# Side-chain replacements in a nanobody against an LpdD-like protein

The starting design is a 121-residue nanobody modelled against a largely helical face of its target, an LpdD-like chaperone-like domain-containing protein from Oscillospiraceae. Structures and outcomes alike are computed predictions, with nothing measured in the laboratory.

Target sequence: MKHFTHEQMFRGKPITAEITVTDCGVQVGLYGGDKPHIGAVGIAAPDGNITVTQFEGHKEGILCQHWCEELFKAVNCPVVVSAGIHYDNASKEEILQVVEISNVLLGIGIRKLQSI

Starting design: EVQLVESGGRLVRTGGSLRLSCAASGRTFSIFLYGWFRQAPGKEREVVAAIFVIVDDTWHADFVKGRFTISRDNAKNTVYLQMNSLKPEDTAVYYCAAGRGTAPYTQYSYWGQGTQVTVSS

Structure prediction before any mutation:
């Protein structure tokens, strides 16, 4: 079982991806900002069906969906993604920057998965 | 994945108006961005307008600002391009695109087949 972590700073706080790899399965924690939390969880089943649970008042479900889709394509195994990223008083532009960082961290994660 | 179907392209006179529609279906929950592109004969495809779903914000290219407006109907999962004050140089095939980018020009993974807009003198 392998475990790796990578992150990118934004507004003085990290956005972190923690990834655990089993023989056939990937678990991800995607957290960051002023108040890291769990706002949503995504699951890619063995057949590739993706289900997302998003808690009231949160918007991380879209990230969970995206990570599940791309990770399942990369490993063809079950995937679980939990995510919670919050920055106080974030502007629309800052929210887009957080999403871009999520895209970057996903790309790094896929490259690390492909190297093992 | 995601299917995009454009409609509404036709022949219009200079100064006229036209509304293009793009119906999105499939796994649309993970789409961050919808865009309208156009490609005239012999020219490169260029972004005309974009709507960032995550922040519910829009962007328009300078050459269409004040004339074209992108919008989205969340309930119908449909993106629109309202085109006013049309000019012959607006003649092109217009494409709807969708992806997970955070800037108007980048990371579009899904494309419609295009709809022809022709603006006559």
């Amino acid at each position: 079982m392998k475990h790796f972590t990578h992150e990118q700073m934004f507004r003085g706080k990290p956005i972190t991806a923690e990834i655990t790899v089993t023989d056939c399965g990937v678990q991800v924690g995607l957290y960051g900002g002023d108040k890291p939390h769990i706002g949503a969880v995504g699951i890619a089943a063995p057949d590739g069906n993706i289900t997302v649970t998003q808690f009231e008042g949160h918007k991380e479900g879209i990230l969970c969906q995206h990570w599940c889709e791309e990770l399942f394509k990369a490993v063809n195994c079950p995937v679980v993604v939990s995510a919670g990223i919050h920055y106080d008083n974030a502007s629309k532009e800052e929210i887009l920057q957080v999403v871009e960082i999520s895209n970057v961290l996903l790309g790094i994660g896929i490259r690390k998965l492909q190297s093992i | 994945e995601v299917q995009l179907v454009e409609s509404g392209g036709r022949l219009v006179r200079t100064g006229g108006s036209l509304r293009l529609s793009c119906a999105a279906s499939g796994r649309t929950f993970s789409i961050f961005l919808y865009g309208w592109f156009r490609q005239a004969p012999g020219k490169e495809r260029e972004v005309v307008a974009a709507i960032f779903v995550i922040v519910d914000d829009t962007w328009h290219a300078d050459f269409v600002k004040g004339r074209f407006t992108i919008s989205r109907d969340n309930a119908k999962n449909t993106v629109y391009l309202q085109m006013n004050s049309l000019k012959p140089e607006d003649t092109a095939v217009y494409y709807c695109a969708a992806g997970r980018g955070t800037a108007p020009y980048t990371q579009y993974s899904y494309w419609g087949q295009g709809t022809q807009v022709t603006v006559s003198s």

Numbering runs sequentially along each chain and follows no antibody scheme. The binder's CDR1 lies against target I62, Q65, H66 and E69 and reaches a strand at G48. CDR2 mainly covers the helical stretch from target K92 to V99, while CDR3 meets target H66, E69 and residues from L96 to N103.

Each mutant is made from, and compared with, the parent sequence, meaning the best design so far. Replacements, all in the binder, carry forward only where stated.

## I54L

I54 in CDR2 rests against target I62 and V99. When introduced into this binder, I54L is predicted to impair binding. Leucine keeps target I62 but trades V99 for K59, while binder S30 gains target H66. Isoleucine's branching probably suits the space between the helices better.

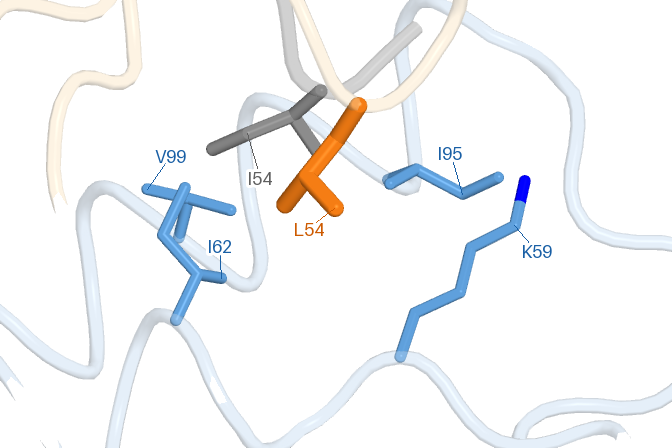
I54L beside target K59, I62, I95 and V99, with the old side chain gray, the new one orange and target residues blue. In every panel, a dashed line is a polar contact in that particular model; some don't hold up in repeat predictions, and the text doesn't count them.

## F32I

F32 in CDR1 spans target I62, H66 and V99. Against the parent sequence, the F32I mutant loses heavily on predicted affinity. No reliable complex emerges, perhaps because isoleucine lacks the ring's reach and flat surface.

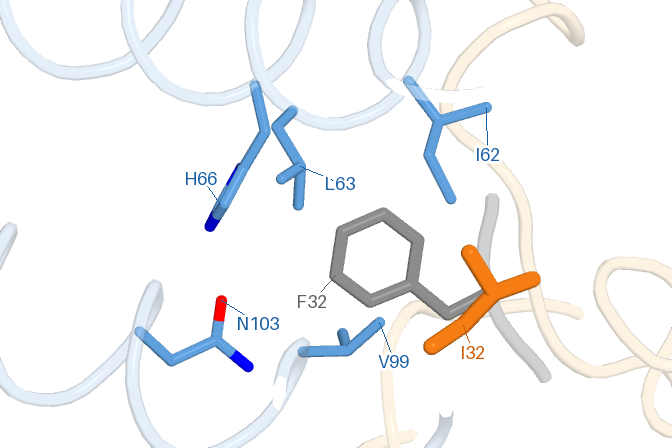
F32I near target I62, L63, H66, V99 and N103.

## R27S, F29P and D57F

In CDR1, R27 hydrogen-bonds to the backbone of target G48, and F29 touches target V52, G61 and Q65. D57 in CDR2 meets target K92. With R27S, F29P and D57F installed, the binder is expected to prove far inferior. Its placement becomes uncertain, and no single replacement can be blamed.

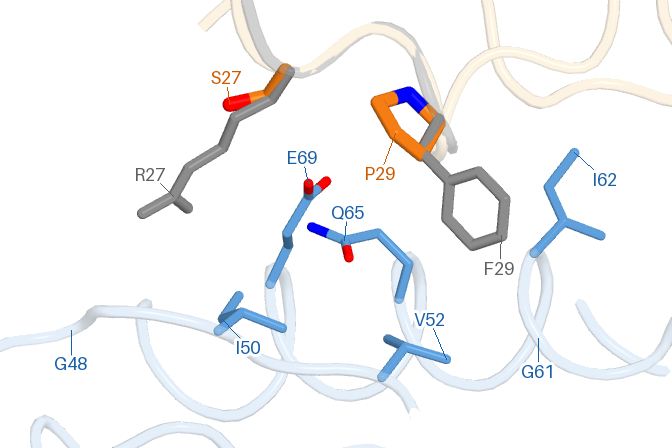
F29P and R27S laid onto the parent pose, near target G48, V52, G61 and Q65.

## Q107L

Q107 in CDR3 only grazes target E100 and N103. The Q107L mutant's computed affinity appears far lower than that of the parent sequence. It has no dependable pose, a loss that such faint contacts do not explain.

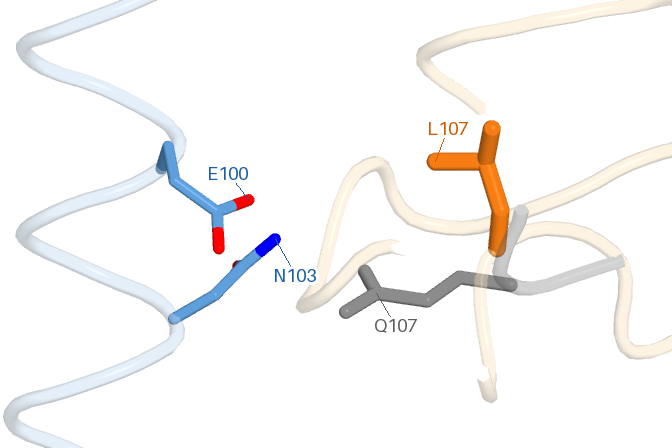
Q107L laid onto the parent pose, near target E100 and N103.

## V55L

V55 in CDR2 nestles against target K92, I95 and L96, and its backbone hydrogen-bonds to K92. V55L likely makes a much poorer binder than the parent sequence, according to the prediction. The mutant cannot be placed reliably, suggesting little room for a longer side chain.

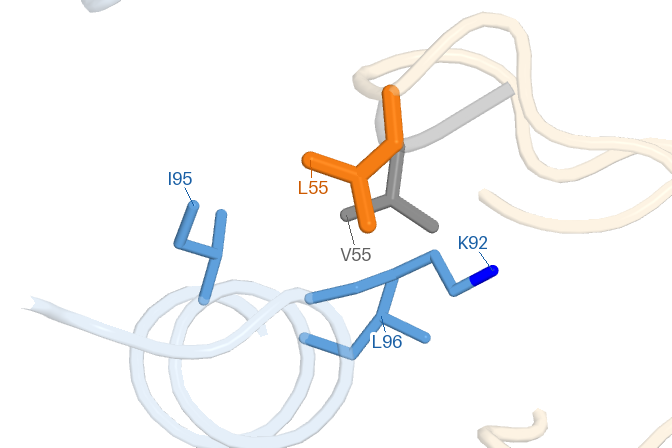
V55L beside target K92, I95 and L96.

## F52N, A103N and S109A

F52 in CDR2 leans on target L96, whereas A103 and S109 in CDR3 make no lasting contact. If F52N, A103N and S109A are introduced, the predicted verdict for binding is severe impairment. No convincing complex remains. Lost hydrophobic cover over target L96 is a plausible cause, though F52N is not tested alone.

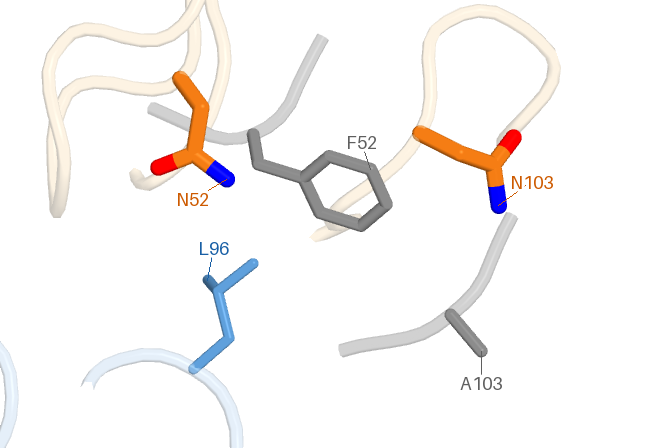
F52N and A103N, shown with target L96.

## I54A

Binder I54 bridges target I62 and V99. Introducing I54A is predicted to impair binding greatly. The pose becomes uncertain, presumably because a methyl group leaves this hydrophobic gap unfilled, where leucine offers at least a partial fit.

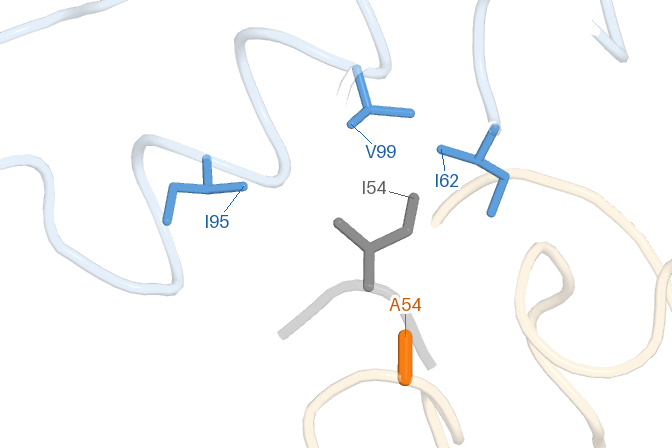
I54A laid onto the parent pose, near target I62, I95 and V99.

## R27P

Binder R27 supplies the hydrogen bond to the backbone of target G48. Against the parent sequence, the R27P mutant roughly ties on predicted affinity and is not retained. Proline makes no persistent target contact, so that bond seems dispensable.

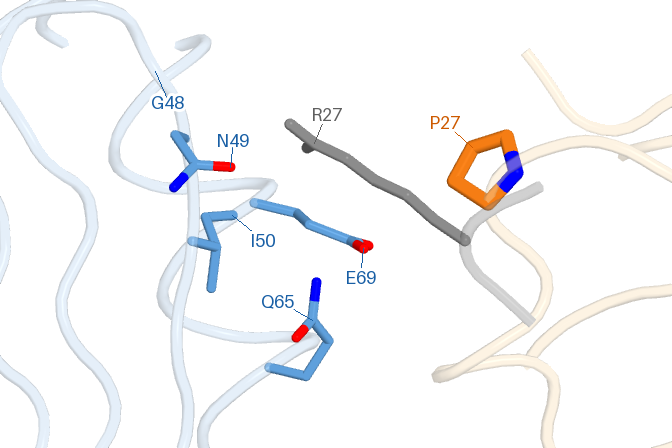
R27P near target G48, N49, I50, Q65 and E69.

## F29E

Binder F29 lies over target V52, G61 and Q65. With F29E installed, the binder is expected to prove markedly inferior. No trustworthy pose results, possibly because partly burying a carboxylate costs hydration without adequate compensation.

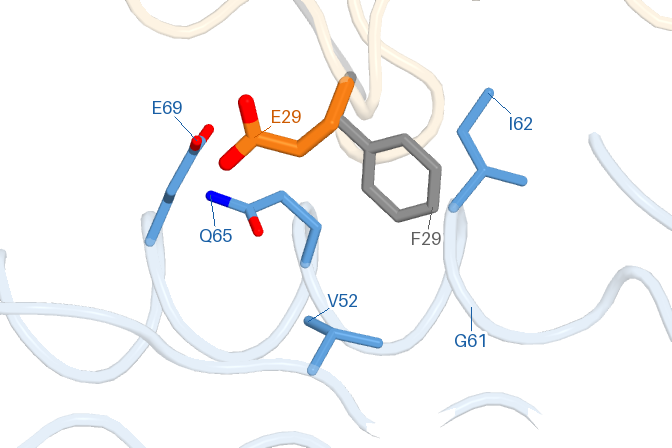
F29E laid onto the parent pose, near target V52, G61 and Q65.

## F29L

The same ring, against target V52, G61 and Q65, now gives way to leucine. The F29L mutant's computed affinity appears higher, and it becomes the parent sequence. L29 keeps only target Q65, while binder S30 gains target H66. A smaller hydrophobic residue may let the loop settle better, although the same S30 contact also accompanies the poorer I54L mutant.

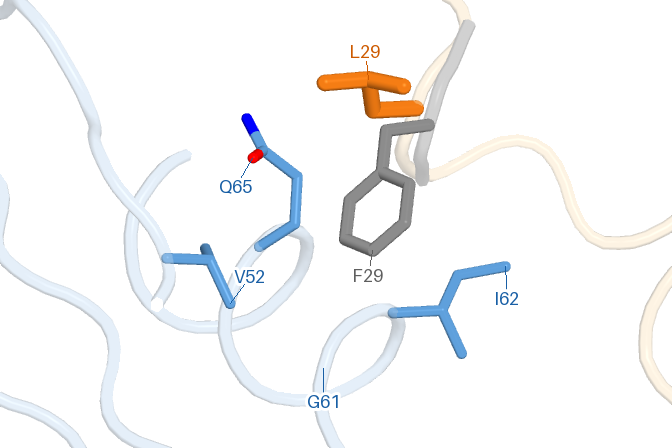
F29L beside target V52, G61, I62 and Q65.

## S30N, F32V and R100F

Binder S30 touches target Q65 and H66 and hydrogen-bonds to E69, while binder F32 spans target I62, H66 and V99. R100 in CDR3 meets target H66, forms a salt bridge with E69 and makes a backbone hydrogen bond to N103. Together, S30N, F32V and R100F give a predicted binder far poorer than the parent sequence. Its position is unresolved. Losing the F32 ring could suffice, given F32I, but the effects are not separated.

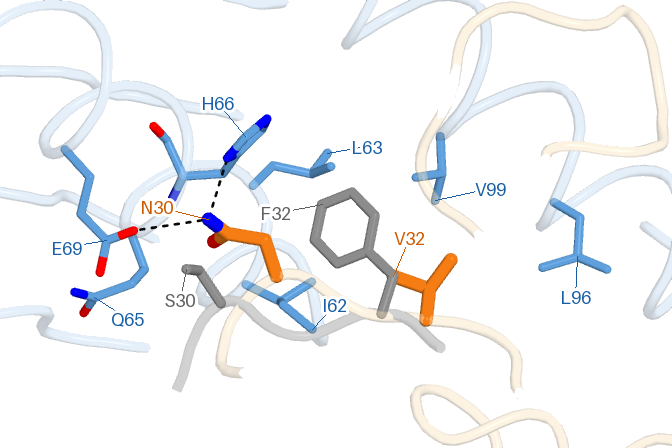
F32V and S30N near target I62, Q65, H66, E69 and V99.

## F32Q, I54Y and T102Y

Binder F32 and I54 share target I62 and V99. T102 in CDR3 contacts target L96, V99 and E100, hydrogen-bonding to the last. If F32Q, I54Y and T102Y are introduced, the computed verdict is severe impairment. No credible arrangement is found, perhaps because added polarity and bulk together disrupt the packing around target V99.

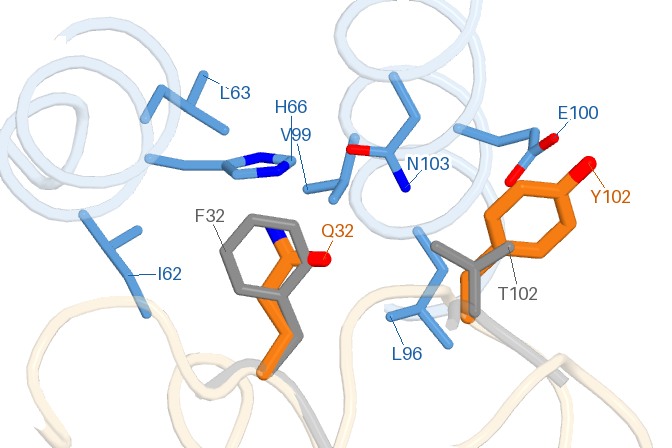
T102Y and F32Q laid onto the parent pose, near target I62, H66, L96, V99 and E100.

## S30R

Binder S30 sits against target Q65 and H66, hydrogen-bonded to E69. When introduced alone, S30R is predicted to impair binding sharply. Despite the nearby acid, the mutant finds no dependable pose; arginine is probably too large here.

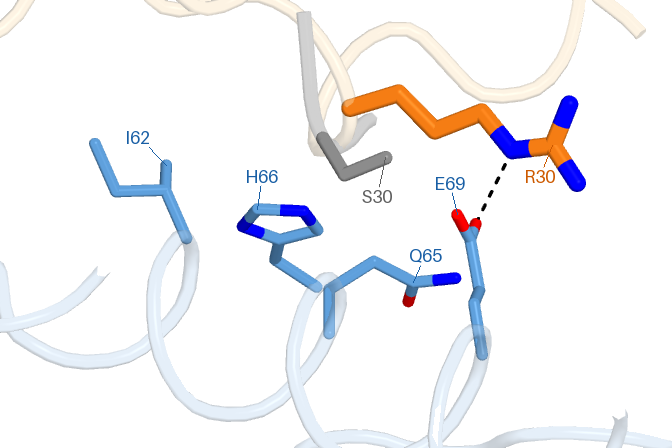
S30R beside target I62, Q65, H66 and E69.

## D56E, R100T and Q107H

Binder D56 in CDR2 brushes target K92, binder R100 engages target H66, E69 and N103, and binder Q107 skims target E100 and N103. The mutant carrying D56E, R100T and Q107H wins on predicted affinity, and all three enter the parent sequence. E56 still only brushes target K92, and H107 has no stable contact. T100 keeps target H66 and the backbone bond to N103 but loses the salt bridge, which thus seems unnecessary. These contacts neither explain the gain nor assign it to one replacement.

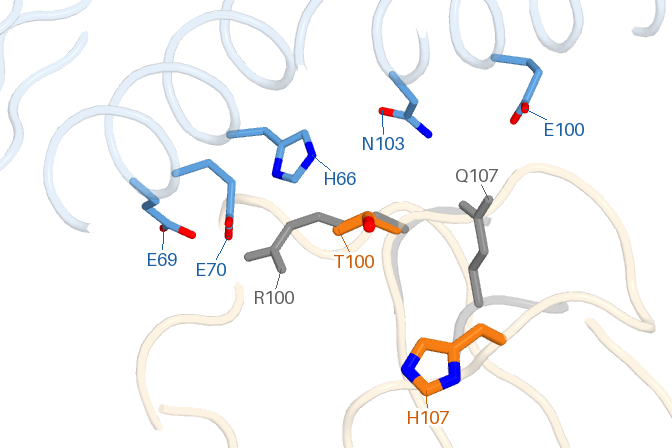
R100T and Q107H near target H66, E69, E100 and N103.

## F32L

Binder F32 now contacts target L63 as well as I62, H66 and V99. With F32L installed, the binder is expected to prove far inferior. Leucine holds target I62 and V99 but loses L63 and H66, supporting the inference that the ring's breadth matters beyond its hydrophobicity.

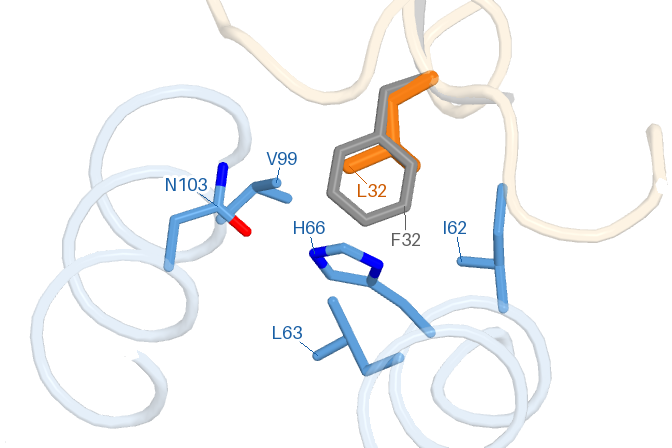
F32L beside target I62, L63, H66 and V99.

## L29V, F52W and V55E

Binder L29 touches target Q65, binder F52 meets target L96, and binder V55 lies against target K92, I95 and L96. With L29V, F52W and V55E, computed affinity appears far below that of the parent sequence. The complex is left undefined. Crowding near target L96 would agree with V55L, but any of the three could contribute.

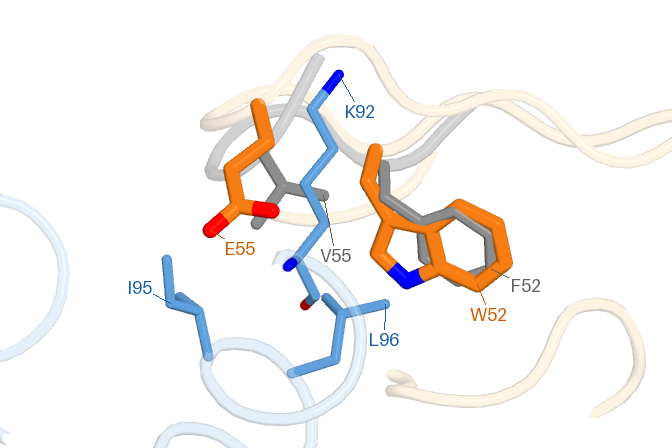
V55E and F52W laid onto the parent pose, near target K92, I95 and L96.

## T100H

Binder T100 rests on target H66 and makes a backbone hydrogen bond to N103. By prediction, T100H likely gives a better binder than the parent sequence, and it is retained. Histidine keeps the same partners, so the contacts alone do not explain the gain; its ring may fit more closely against target H66.

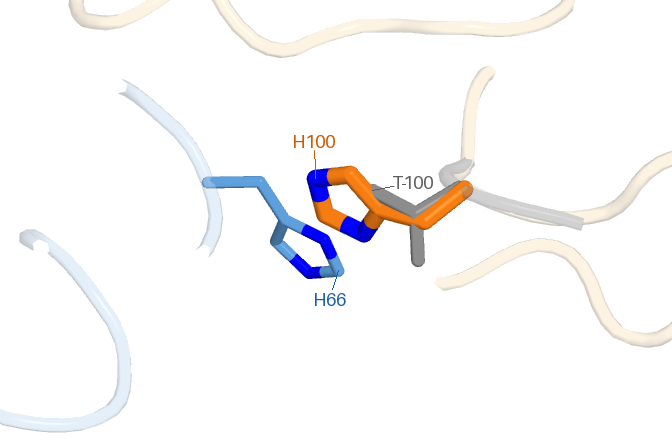
T100H beside target H66.

## The resulting design

The best design of the series carries F29L, D56E, R100H and Q107H relative to the start. It ranks far above the starting design in predicted binding, and its interface is modelled with confidence.

Final sequence: EVQLVESGGRLVRTGGSLRLSCAASGRTLSIFLYGWFRQAPGKEREVVAAIFVIVEDTWHADFVKGRFTISRDNAKNTVYLQMNSLKPEDTAVYYCAAGHGTAPYTHYSYWGQGTQVTVSS

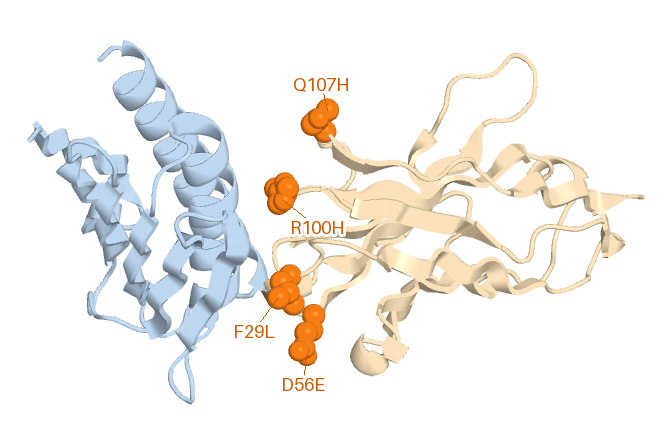
The whole final complex, with the target pale blue, the binder pale orange and side chains that differ from the start as orange spheres.

## What the target wants from a binder

The predictions favor closely fitted hydrophobic side chains on the helical face: binder F32 across target I62, L63, H66 and V99, binder I54 between target I62 and V99, and binder V55 against target K92, I95 and L96. Even leucine fares worse at all three positions. Binder F52 and T102 complete this patch, though they are replaced only in combinations.

Around this core, the predictions favor leucine at binder position 29, a small hydrogen-bonding serine at 30, and histidine at 100 against target H66. Neither the bond to target G48 nor the salt bridge to target E69 appears essential. The replacements to avoid are those that remove the ring at binder position 32, shrink 54, enlarge 30 or 55, or put glutamate at 29 or leucine at 107.